The target is a DUF4177 domain-containing protein from Halobacteriales, or possibly one domain of it: MESMADQQFEYRVEPVFLSPTELRNEQYKIQDLLNELAEEGWVYEDTAVVDPSSLLIFFRQPIES

The starting binder is an antibody Fv with heavy and light variable domains: VH: QVQLVQSGAEVKKPGASVKVSCKVSGYTITDHPTHWVRQAPGKGLEWMGGFDPDTGTPIYAQKFQGRVTMTEDTSTDTAYMELSSLRSEDTAVYYCATLTNIDGGFLTLAPWGQGTLVTVSS VL: QSVVTQPPSVSAAPGQKVTISCSGSSSMIGSSPVSWYQQLPGTAPKLLIYDNNKRPSGIPDRFSGSKSGTSATLGITGLQTGDEADYYCGTFKAYRNTTVFGGGTKLTVL

In silico complex, binder last:
Amino acid sequence: MESMADQQFEYRVEPVFLSPTELRNEQYKIQDLLNELAEEGWVYEDTAVVDPSSLLIFFRQPIES
Amino acid sequence: QVQLVQSGAEVKKPGASVKVSCKVSGYTITDHPTHWVRQAPGKGLEWMGGFDPDTGTPIYAQKFQGRVTMTEDTSTDTAYMELSSLRSEDTAVYYCATLTNIDGGFLTLAPWGQGTLVTVSS
Amino acid sequence: QSVVTQPPSVSAAPGQKVTISCSGSSSMIGSSPVSWYQQLPGTAPKLLIYDNNKRPSGIPDRFSGSKSGTSATLGITGLQTGDEADYYCGTFKAYRNTTVFGGGTKLTVL
Repeated sequence: MESMADQQFEYRVEPVFLSPTELRNEQYKIQDLLNELAEEGWVYEDTAVVDPSSLLIFFRQPIES
Repeated sequence: QVQLVQSGAEVKKPGASVKVSCKVSGYTITDHPTHWVRQAPGKGLEWMGGFDPDTGTPIYAQKFQGRVTMTEDTSTDTAYMELSSLRSEDTAVYYCATLTNIDGGFLTLAPWGQGTLVTVSS
Repeated sequence: QSVVTQPPSVSAAPGQKVTISCSGSSSMIGSSPVSWYQQLPGTAPKLLIYDNNKRPSGIPDRFSGSKSGTSATLGITGLQTGDEADYYCGTFKAYRNTTVFGGGTKLTVL
């Protein structure tokens, strides 16, 4: 049985643009993205802040071997 | 005080286009996105598209991509929805609605225009 | 597949209580607040409930909303003949900038 350390992954990066006016809109934008991609098998990995209005959110999923 | 008033009913032939107007009052049209929803006779609500609250550019439901254009005229506070290559199944009431936050709540559609019946028949 | 489901119809007598369900996937109903719209015969939809359970000004407190998991519920108590209408749940998907509606529920007050 293959360990997680030996598993190959496919990566996906989603840009997310934020509006400064309504935090709840941004909360649900990110939540929608996470839950939509989770239903497609993508696992959250990391977030990079590019500037105050822009994120890159990183996802991965296993590639079957 | 916030009101959306739509243009009157239209009868079109298959293959034609229709342009429905939605005049907003009580706010400046660029402050809140206008979205469009249609309802075929005896059927449910179907979202067609609307302006992205972050970018101010239109987003269209995939079903209508390539046939619908949504615009705004800021000088008259009027939104427009144009649907081309009309078919009989496009017979419906077309509504505009305002996408907004109420009392710190999340985005929702209120208020709605009165609706515009578009009938497509040969 | 990402369908939001409502019962096609419900009925109850005047003065009774009725509930209308709205269900979908985590990405449809679970992750975003739900709104409810009332459409009286021959009229435009009107916002009845927003943010799962909040009433806009002018909506009486006999209308209530709740959400648990992937299911949202509209409750109407003290039913009146004027409540006879179609009721839709809907949710705005902020990532895709789309609105998704349930199929609608016809309420008959007998």

Numbering is sequential along each chain, and antibody residues are labelled heavy or light. The site is mainly a helical stretch of the target from R24 to E39, bordered by strand residues from R12 to F17. At the start, the heavy CDR-H3 loop lies against target N25 and Y28. Serines in light CDR-L1 hydrogen-bond to target Q31, D32 and E39, while light CDR-L3 reaches target E14, K29, D32, L33 and E36.

All structures and effects on binding described here come from computation, not experiment. Each round mutates the best design so far, the incumbent, and is judged against it.

The first round makes light Y95H in CDR-L3, and the result is neither a better nor a poorer predicted binder. The tyrosine hydrogen-bonds to target E14 and packs against D32 and L33. Histidine keeps that packing, adds target K29 and E36, and moves its hydrogen bond to E36, while light A94 loses its backbone bond to target D32. Gains and losses seem to cancel, and the starting design remains the incumbent.

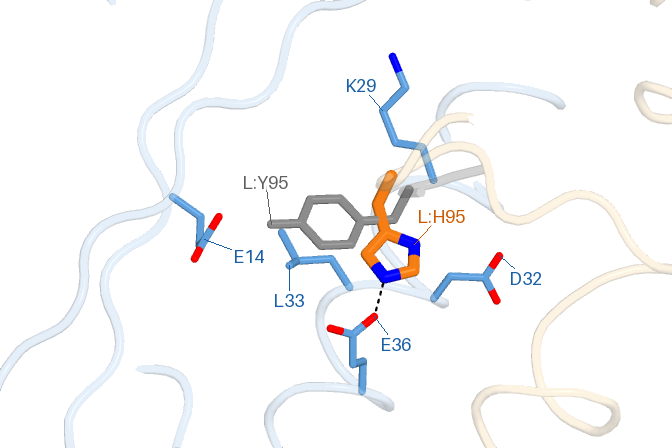
Light Y95H near target E14, K29, D32, L33 and E36, with the old side chain gray, the new one orange and target residues blue. The close-ups each come from a single predicted structure, whose polar contacts are dashed; the text follows the consensus of the predictions, so the two can differ.

Round 2 combines light S32T with light A94N and gives a poorer predicted binder. In the incumbent, light S32 hydrogen-bonds to target D32, and light A94 rests on target K29 while its backbone bonds to D32. Both replacements are bulkier, which could cause crowding. However, the mutant cannot be placed on the target with confidence, so its contacts offer no explanation and neither mutation can be singled out.

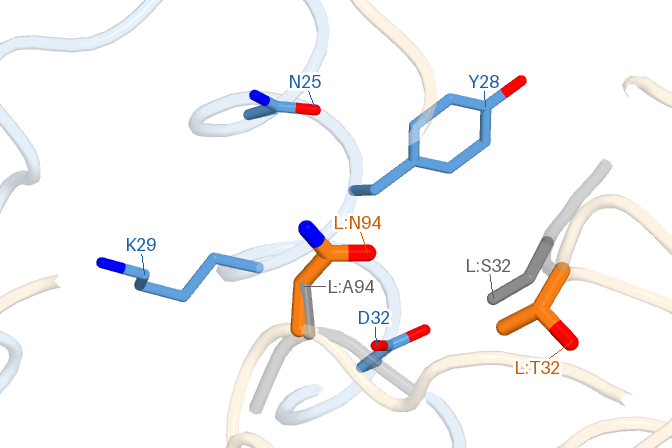
Light A94N and S32T with target N25, Y28, K29 and D32.

Light K54N and light Y95F, in round 3, yield a comparable predicted binder and are not kept. The CDR-L2 asparagine removes a positive charge near target R24 but finds no lasting contact. Phenylalanine, lacking the hydroxyl, gives up the bond to target E14 and packs against K29 and L33. Together with round 1, this suggests that the E14 bond is dispensable in the starting design.

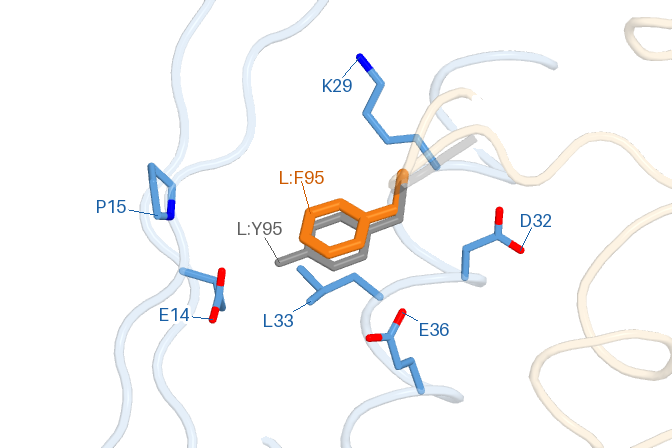
Light Y95F with target E14, K29, D32 and L33.

In round 4, heavy L107N makes the Fv a poorer predicted binder. The CDR-H3 leucine packs against target N25, which asparagine only grazes. Heavy N101 also loses its packing on target E22 and its hydrogen bond to N25, and some new light-chain packing does not compensate. A nonpolar side chain here may help hold the loop in place.

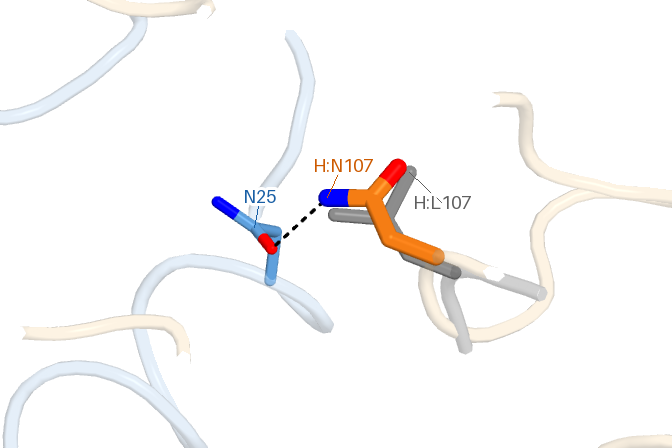
Heavy L107N beside target N25.

Round 5 tries light A94V, a poorer predicted binder than the incumbent. Valine keeps alanine's contact with target K29 and the backbone bond to D32, and it also reaches target Y28. Meanwhile heavy F106 loses its packing against target N25. The branched side chain may disturb the fit of the neighbouring heavy loop, so an added contact need not be a gain.

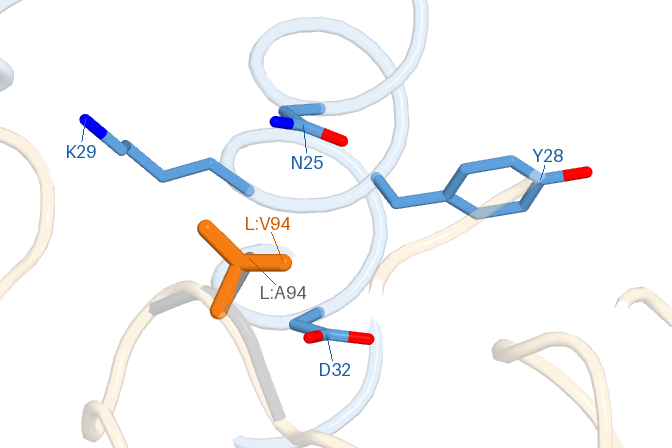
Light A94V among target N25, Y28, K29 and D32.

With light S31R, round 6 produces an equivalent predicted binder, and the incumbent stays. The CDR-L1 serine hydrogen-bonds to target Q31 and D32 and packs against Q31 and N35. Arginine keeps only the N35 packing and forms no salt bridge, despite the acidic surface nearby. Light S32 also loses its bond to target D32, while heavy T55 gains contact with target F17. These serine bonds appear to contribute little on balance.

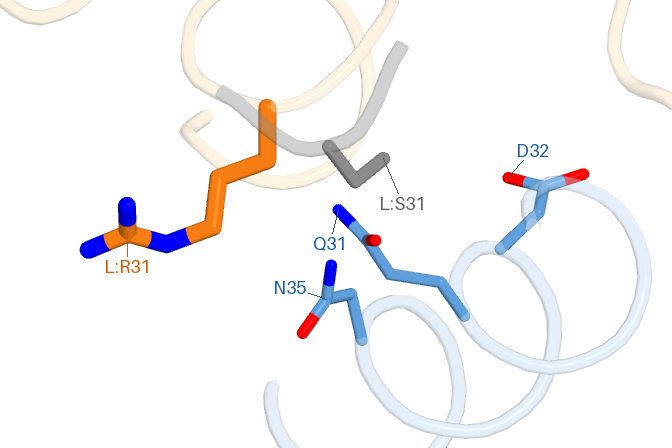
Light S31R with target Q31, D32 and N35.

Round 7 introduces heavy F106Y in CDR-H3 and gives much the same predicted binder. Either ring packs against target N25 and Y28, and the added hydroxyl finds no target partner. Light S32 trades its bond to target D32 for packing on Y28. The phenylalanine is retained.

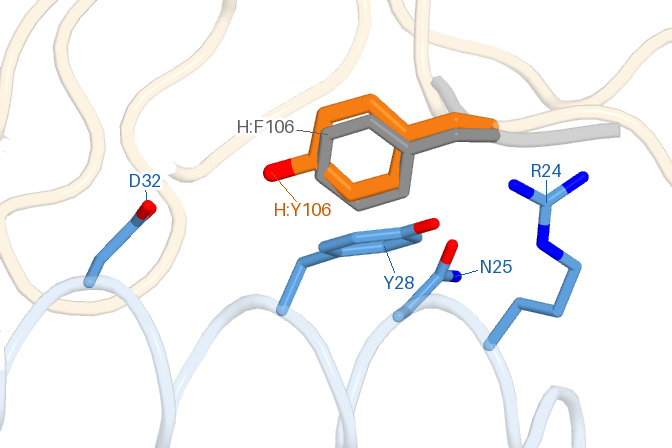
Heavy F106Y with target R24, N25, Y28 and D32.

Round 8 makes light R96F in CDR-L3, and this is a better predicted binder. The arginine forms a salt bridge with target E36 but also sits near the like charge of target R12. Phenylalanine packs against target D32, L33 and E36, and its backbone bonds to D32. Light K93 takes over the salt bridge to target E36 and light S27 adds a hydrogen bond to it, although light S31 and S32 lose their bonds to target D32. The likely advantage is that a ring covers the nonpolar patch around target L33 while E36 still has a charged partner. This mutant becomes the incumbent.

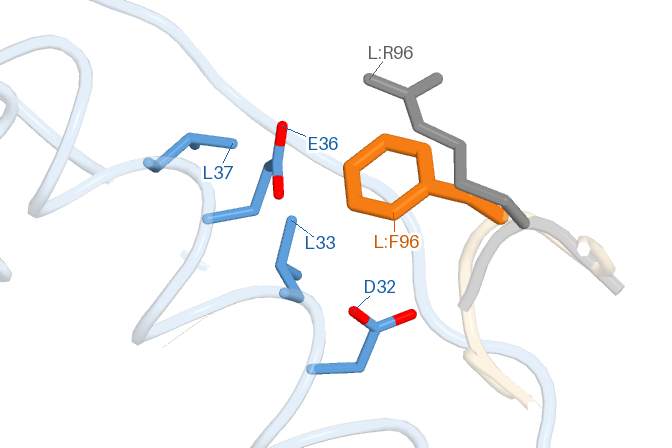
Light R96F against target D32, L33, E36 and L37.

Heavy D54N follows in round 9 and is about as good a predicted binder, so it is not adopted. The CDR-H2 aspartate forms a salt bridge with target K29 but lies near the negative charge of target E26. Neutral asparagine only brushes target S19 and K29. Removing an attraction and a repulsion together plausibly leaves the balance unchanged.

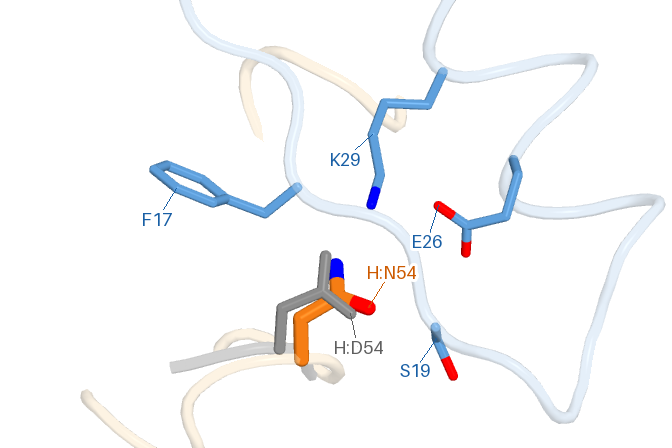
Heavy D54N near target F17, S19, E26 and K29.

Round 10 pairs light P33F with light Y95W, giving a far poorer predicted binder. Like the proline, light F33 packs on target Y28. In the current incumbent, light Y95 lies against target E14, V16, K29, D32 and L33. Tryptophan keeps this packing but loses the hydrogen bonds to target E14 and the P15 backbone. Light F96 also loses its backbone bond to target D32 and its packing on D32 and L33. Either enlarged side chain could be displacing it.

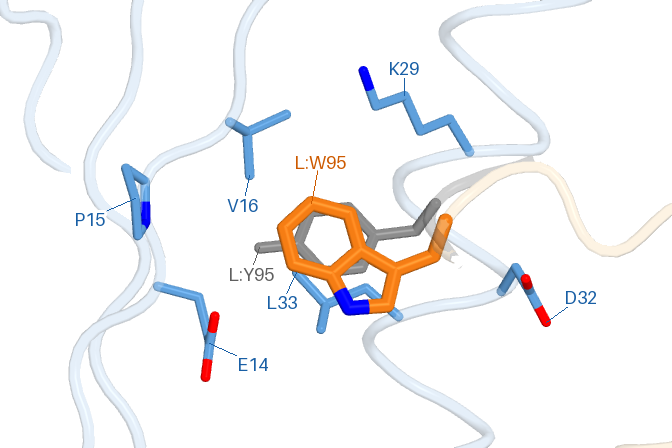
Light Y95W with target E14, P15, V16, K29, D32 and L33.

In round 11, light F96I turns the incumbent into a much poorer predicted binder. Isoleucine holds no stable contact where phenylalanine covers target D32, L33 and E36. The bonds from light S27 to target E36 and from light A94 to target D32 go too. Hydrophobicity alone is evidently insufficient, and the reach and flat face of the ring probably matter.

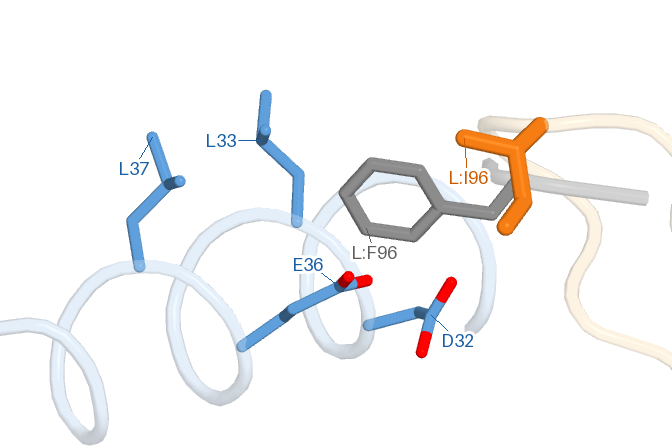
Light F96I with target D32, L33, E36 and L37.

A far poorer predicted binder also comes from round 12, which combines heavy F106M and light F96L. Methionine keeps contact with target Y28 and exchanges N25 for R24. Leucine scarcely reaches target D32 and loses the ring's other contacts. That resembles the isoleucine result, although the two mutations' shares cannot be separated.

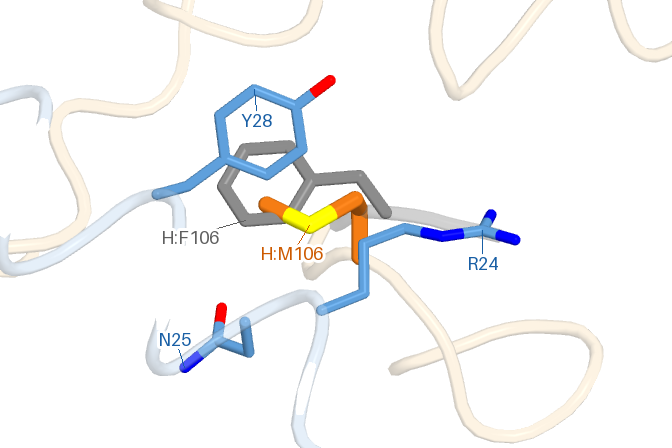
Heavy F106M with target R24, N25 and Y28.

Round 13 returns to heavy F106Y, now alongside light F96, and obtains a poorer predicted binder. Tyrosine still packs on target Y28 but no longer on N25. Light K93 loses its salt bridge to target E36, and light Y95 and F96 lose contacts with target D32. A mutation that was neutral in round 7 thus carries a cost here, perhaps because the altered CDR-L3 is less tolerant of a shift in position.

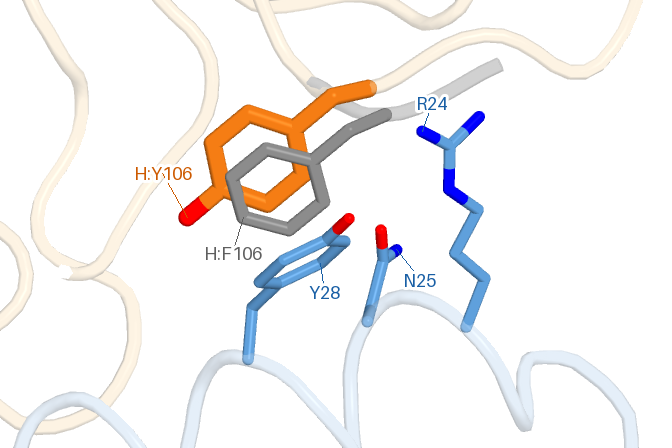
Heavy F106Y near target R24, N25 and Y28.

Heavy L107V and light D51L together, in round 14, leave an essentially unchanged predicted binder. Valine packs on target Y28 instead of N25. The CDR-L2 leucine surrenders a salt bridge to target R24 and hardly meets Y28, but light K54 is no longer close to the like charge of R24. Heavy F106 loses its packing, while its backbone and that of heavy G104 bond to target N25. These exchanges appear to offset one another, and the incumbent stands.

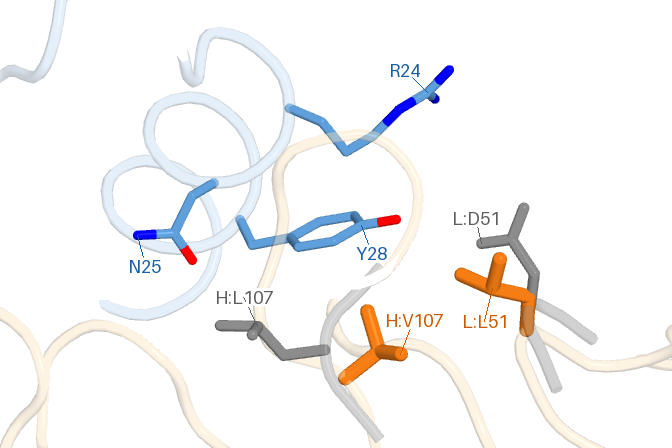
Heavy L107V and light D51L with target R24, N25 and Y28.

Round 15 tests light S27F in CDR-L1, which proves a poorer predicted binder. Both residues pack against target N35, E36 and E39, but only serine hydrogen-bonds to the two glutamates. Light Y95 and F96 also lose their backbone bonds to target D32, although light S32 regains a bond to it. This acidic end of the helix seems to suit a small hydroxyl better than a ring.

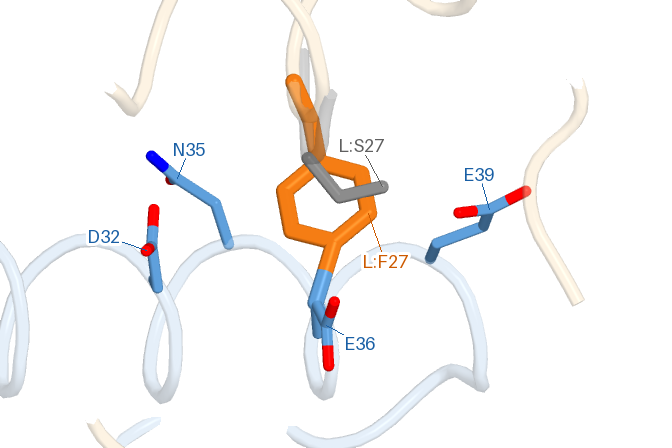
Light S27F with target D32, N35, E36 and E39.

In round 16, heavy D54E and heavy G105A make a better predicted binder. The longer glutamate keeps the salt bridge to target K29 and now packs against it, though it remains near target E26. In CDR-H3, glycine only skims target R24, whereas alanine packs against R24, N25 and Y28. Heavy F106 trades its packing for a backbone bond to target N25, and light A94 gains contact with target Y28. Either small extension could improve the fit, and both pass into the new incumbent.

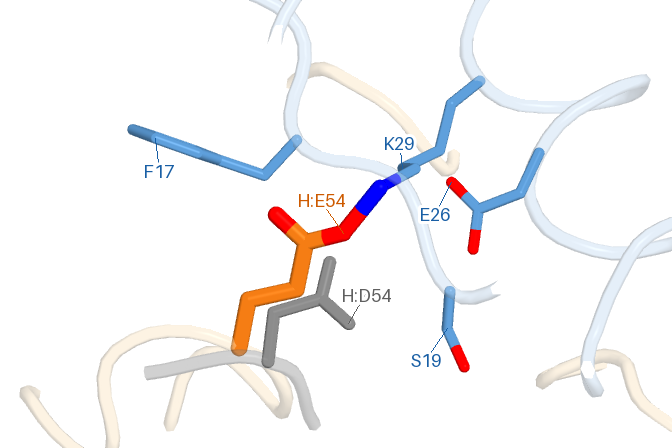
Heavy D54E with target F17, S19, E26 and K29.

Round 17 brings light M28T in CDR-L1, and the mutant is a better predicted binder. Neither methionine nor threonine makes a persistent target contact. The one new interaction is a hydrogen bond from light S31 to the backbone of target Q31. An effect on loop shape is possible, but the contacts do not establish the cause. The mutation is carried forward.

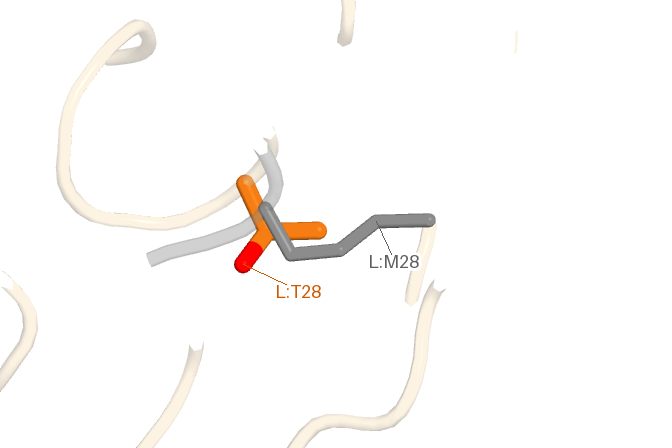
Light M28T, with no target residue close enough to be drawn.

Heavy A105M with light S27K, in round 18, is a poorer predicted binder and is set aside. The alanine, which in this incumbent only grazes target E22, N25 and Y28, gives way to a methionine that packs on R24. Lysine gains a salt bridge to target E36 but loses the serine's bonds to E39, and light S31 loses its new bond to target Q31. The added charge pair does not rescue the combination, though either mutation could be responsible.

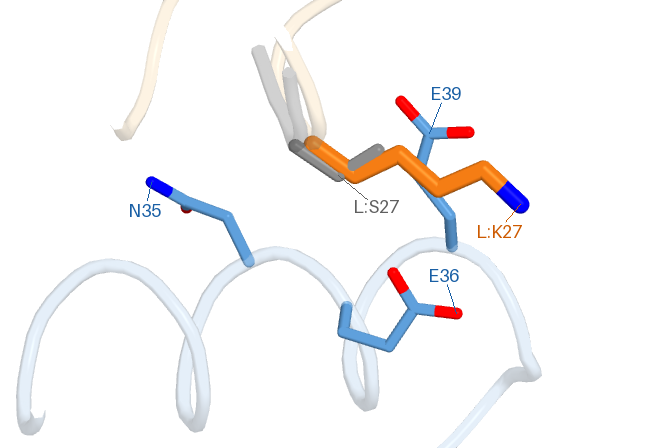
Light S27K with target N35, E36 and E39.

The best design overall is the round 17 incumbent, carrying heavy D54E and G105A with light M28T and R96F. It is a far better predicted binder than the starting Fv, and its interface is modelled with confidence.

Its sequence is: VH: QVQLVQSGAEVKKPGASVKVSCKVSGYTITDHPTHWVRQAPGKGLEWMGGFDPETGTPIYAQKFQGRVTMTEDTSTDTAYMELSSLRSEDTAVYYCATLTNIDGAFLTLAPWGQGTLVTVSS VL: QSVVTQPPSVSAAPGQKVTISCSGSSSTIGSSPVSWYQQLPGTAPKLLIYDNNKRPSGIPDRFSGSKSGTSATLGITGLQTGDEADYYCGTFKAYFNTTVFGGGTKLTVL

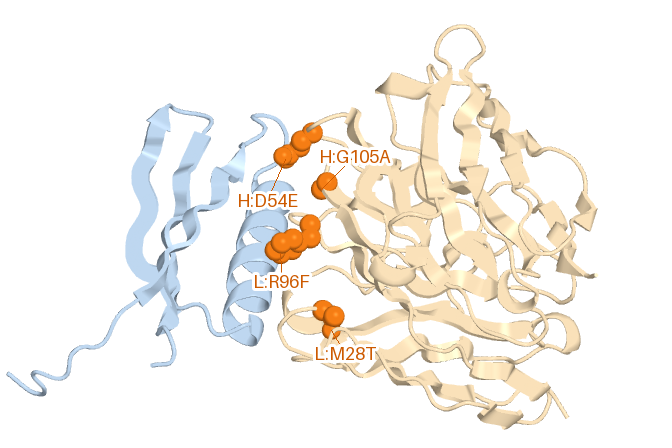
The whole final complex, with the target pale blue, the binder pale orange and side chains that differ from the start as orange spheres.

Against this target, the predictions favor an interface centred on light CDR-L3. Light 96 wants an aromatic ring, with phenylalanine covering target D32, L33, E36 and L37. Light K93 supplies the positive charge for target D32 and E36, and a small residue at light 94 fits against target Y28 and K29. Tyrosine at light 95 bridges the target's helix and strand, although histidine and phenylalanine are tolerated in the starting background.

Around this core, the predictions favor serines at light 25 to 27 for hydrogen bonding to target E39, and threonine over methionine at light 28. On the heavy chain, they favor phenylalanine at 106 against target Y28 and a nonpolar residue at 107. Glutamate at heavy 54, facing target K29, and alanine at heavy 105 are supported as a pair.

The changes to avoid are branched aliphatic residues at light 96, added bulk at light 27 or 94, large rings at light 33 and 95 together, asparagine at heavy 107, and tyrosine at heavy 106 once light F96 is present. Several of these weaken the CDR-L3 contacts with target D32, which the best predicted binder preserves.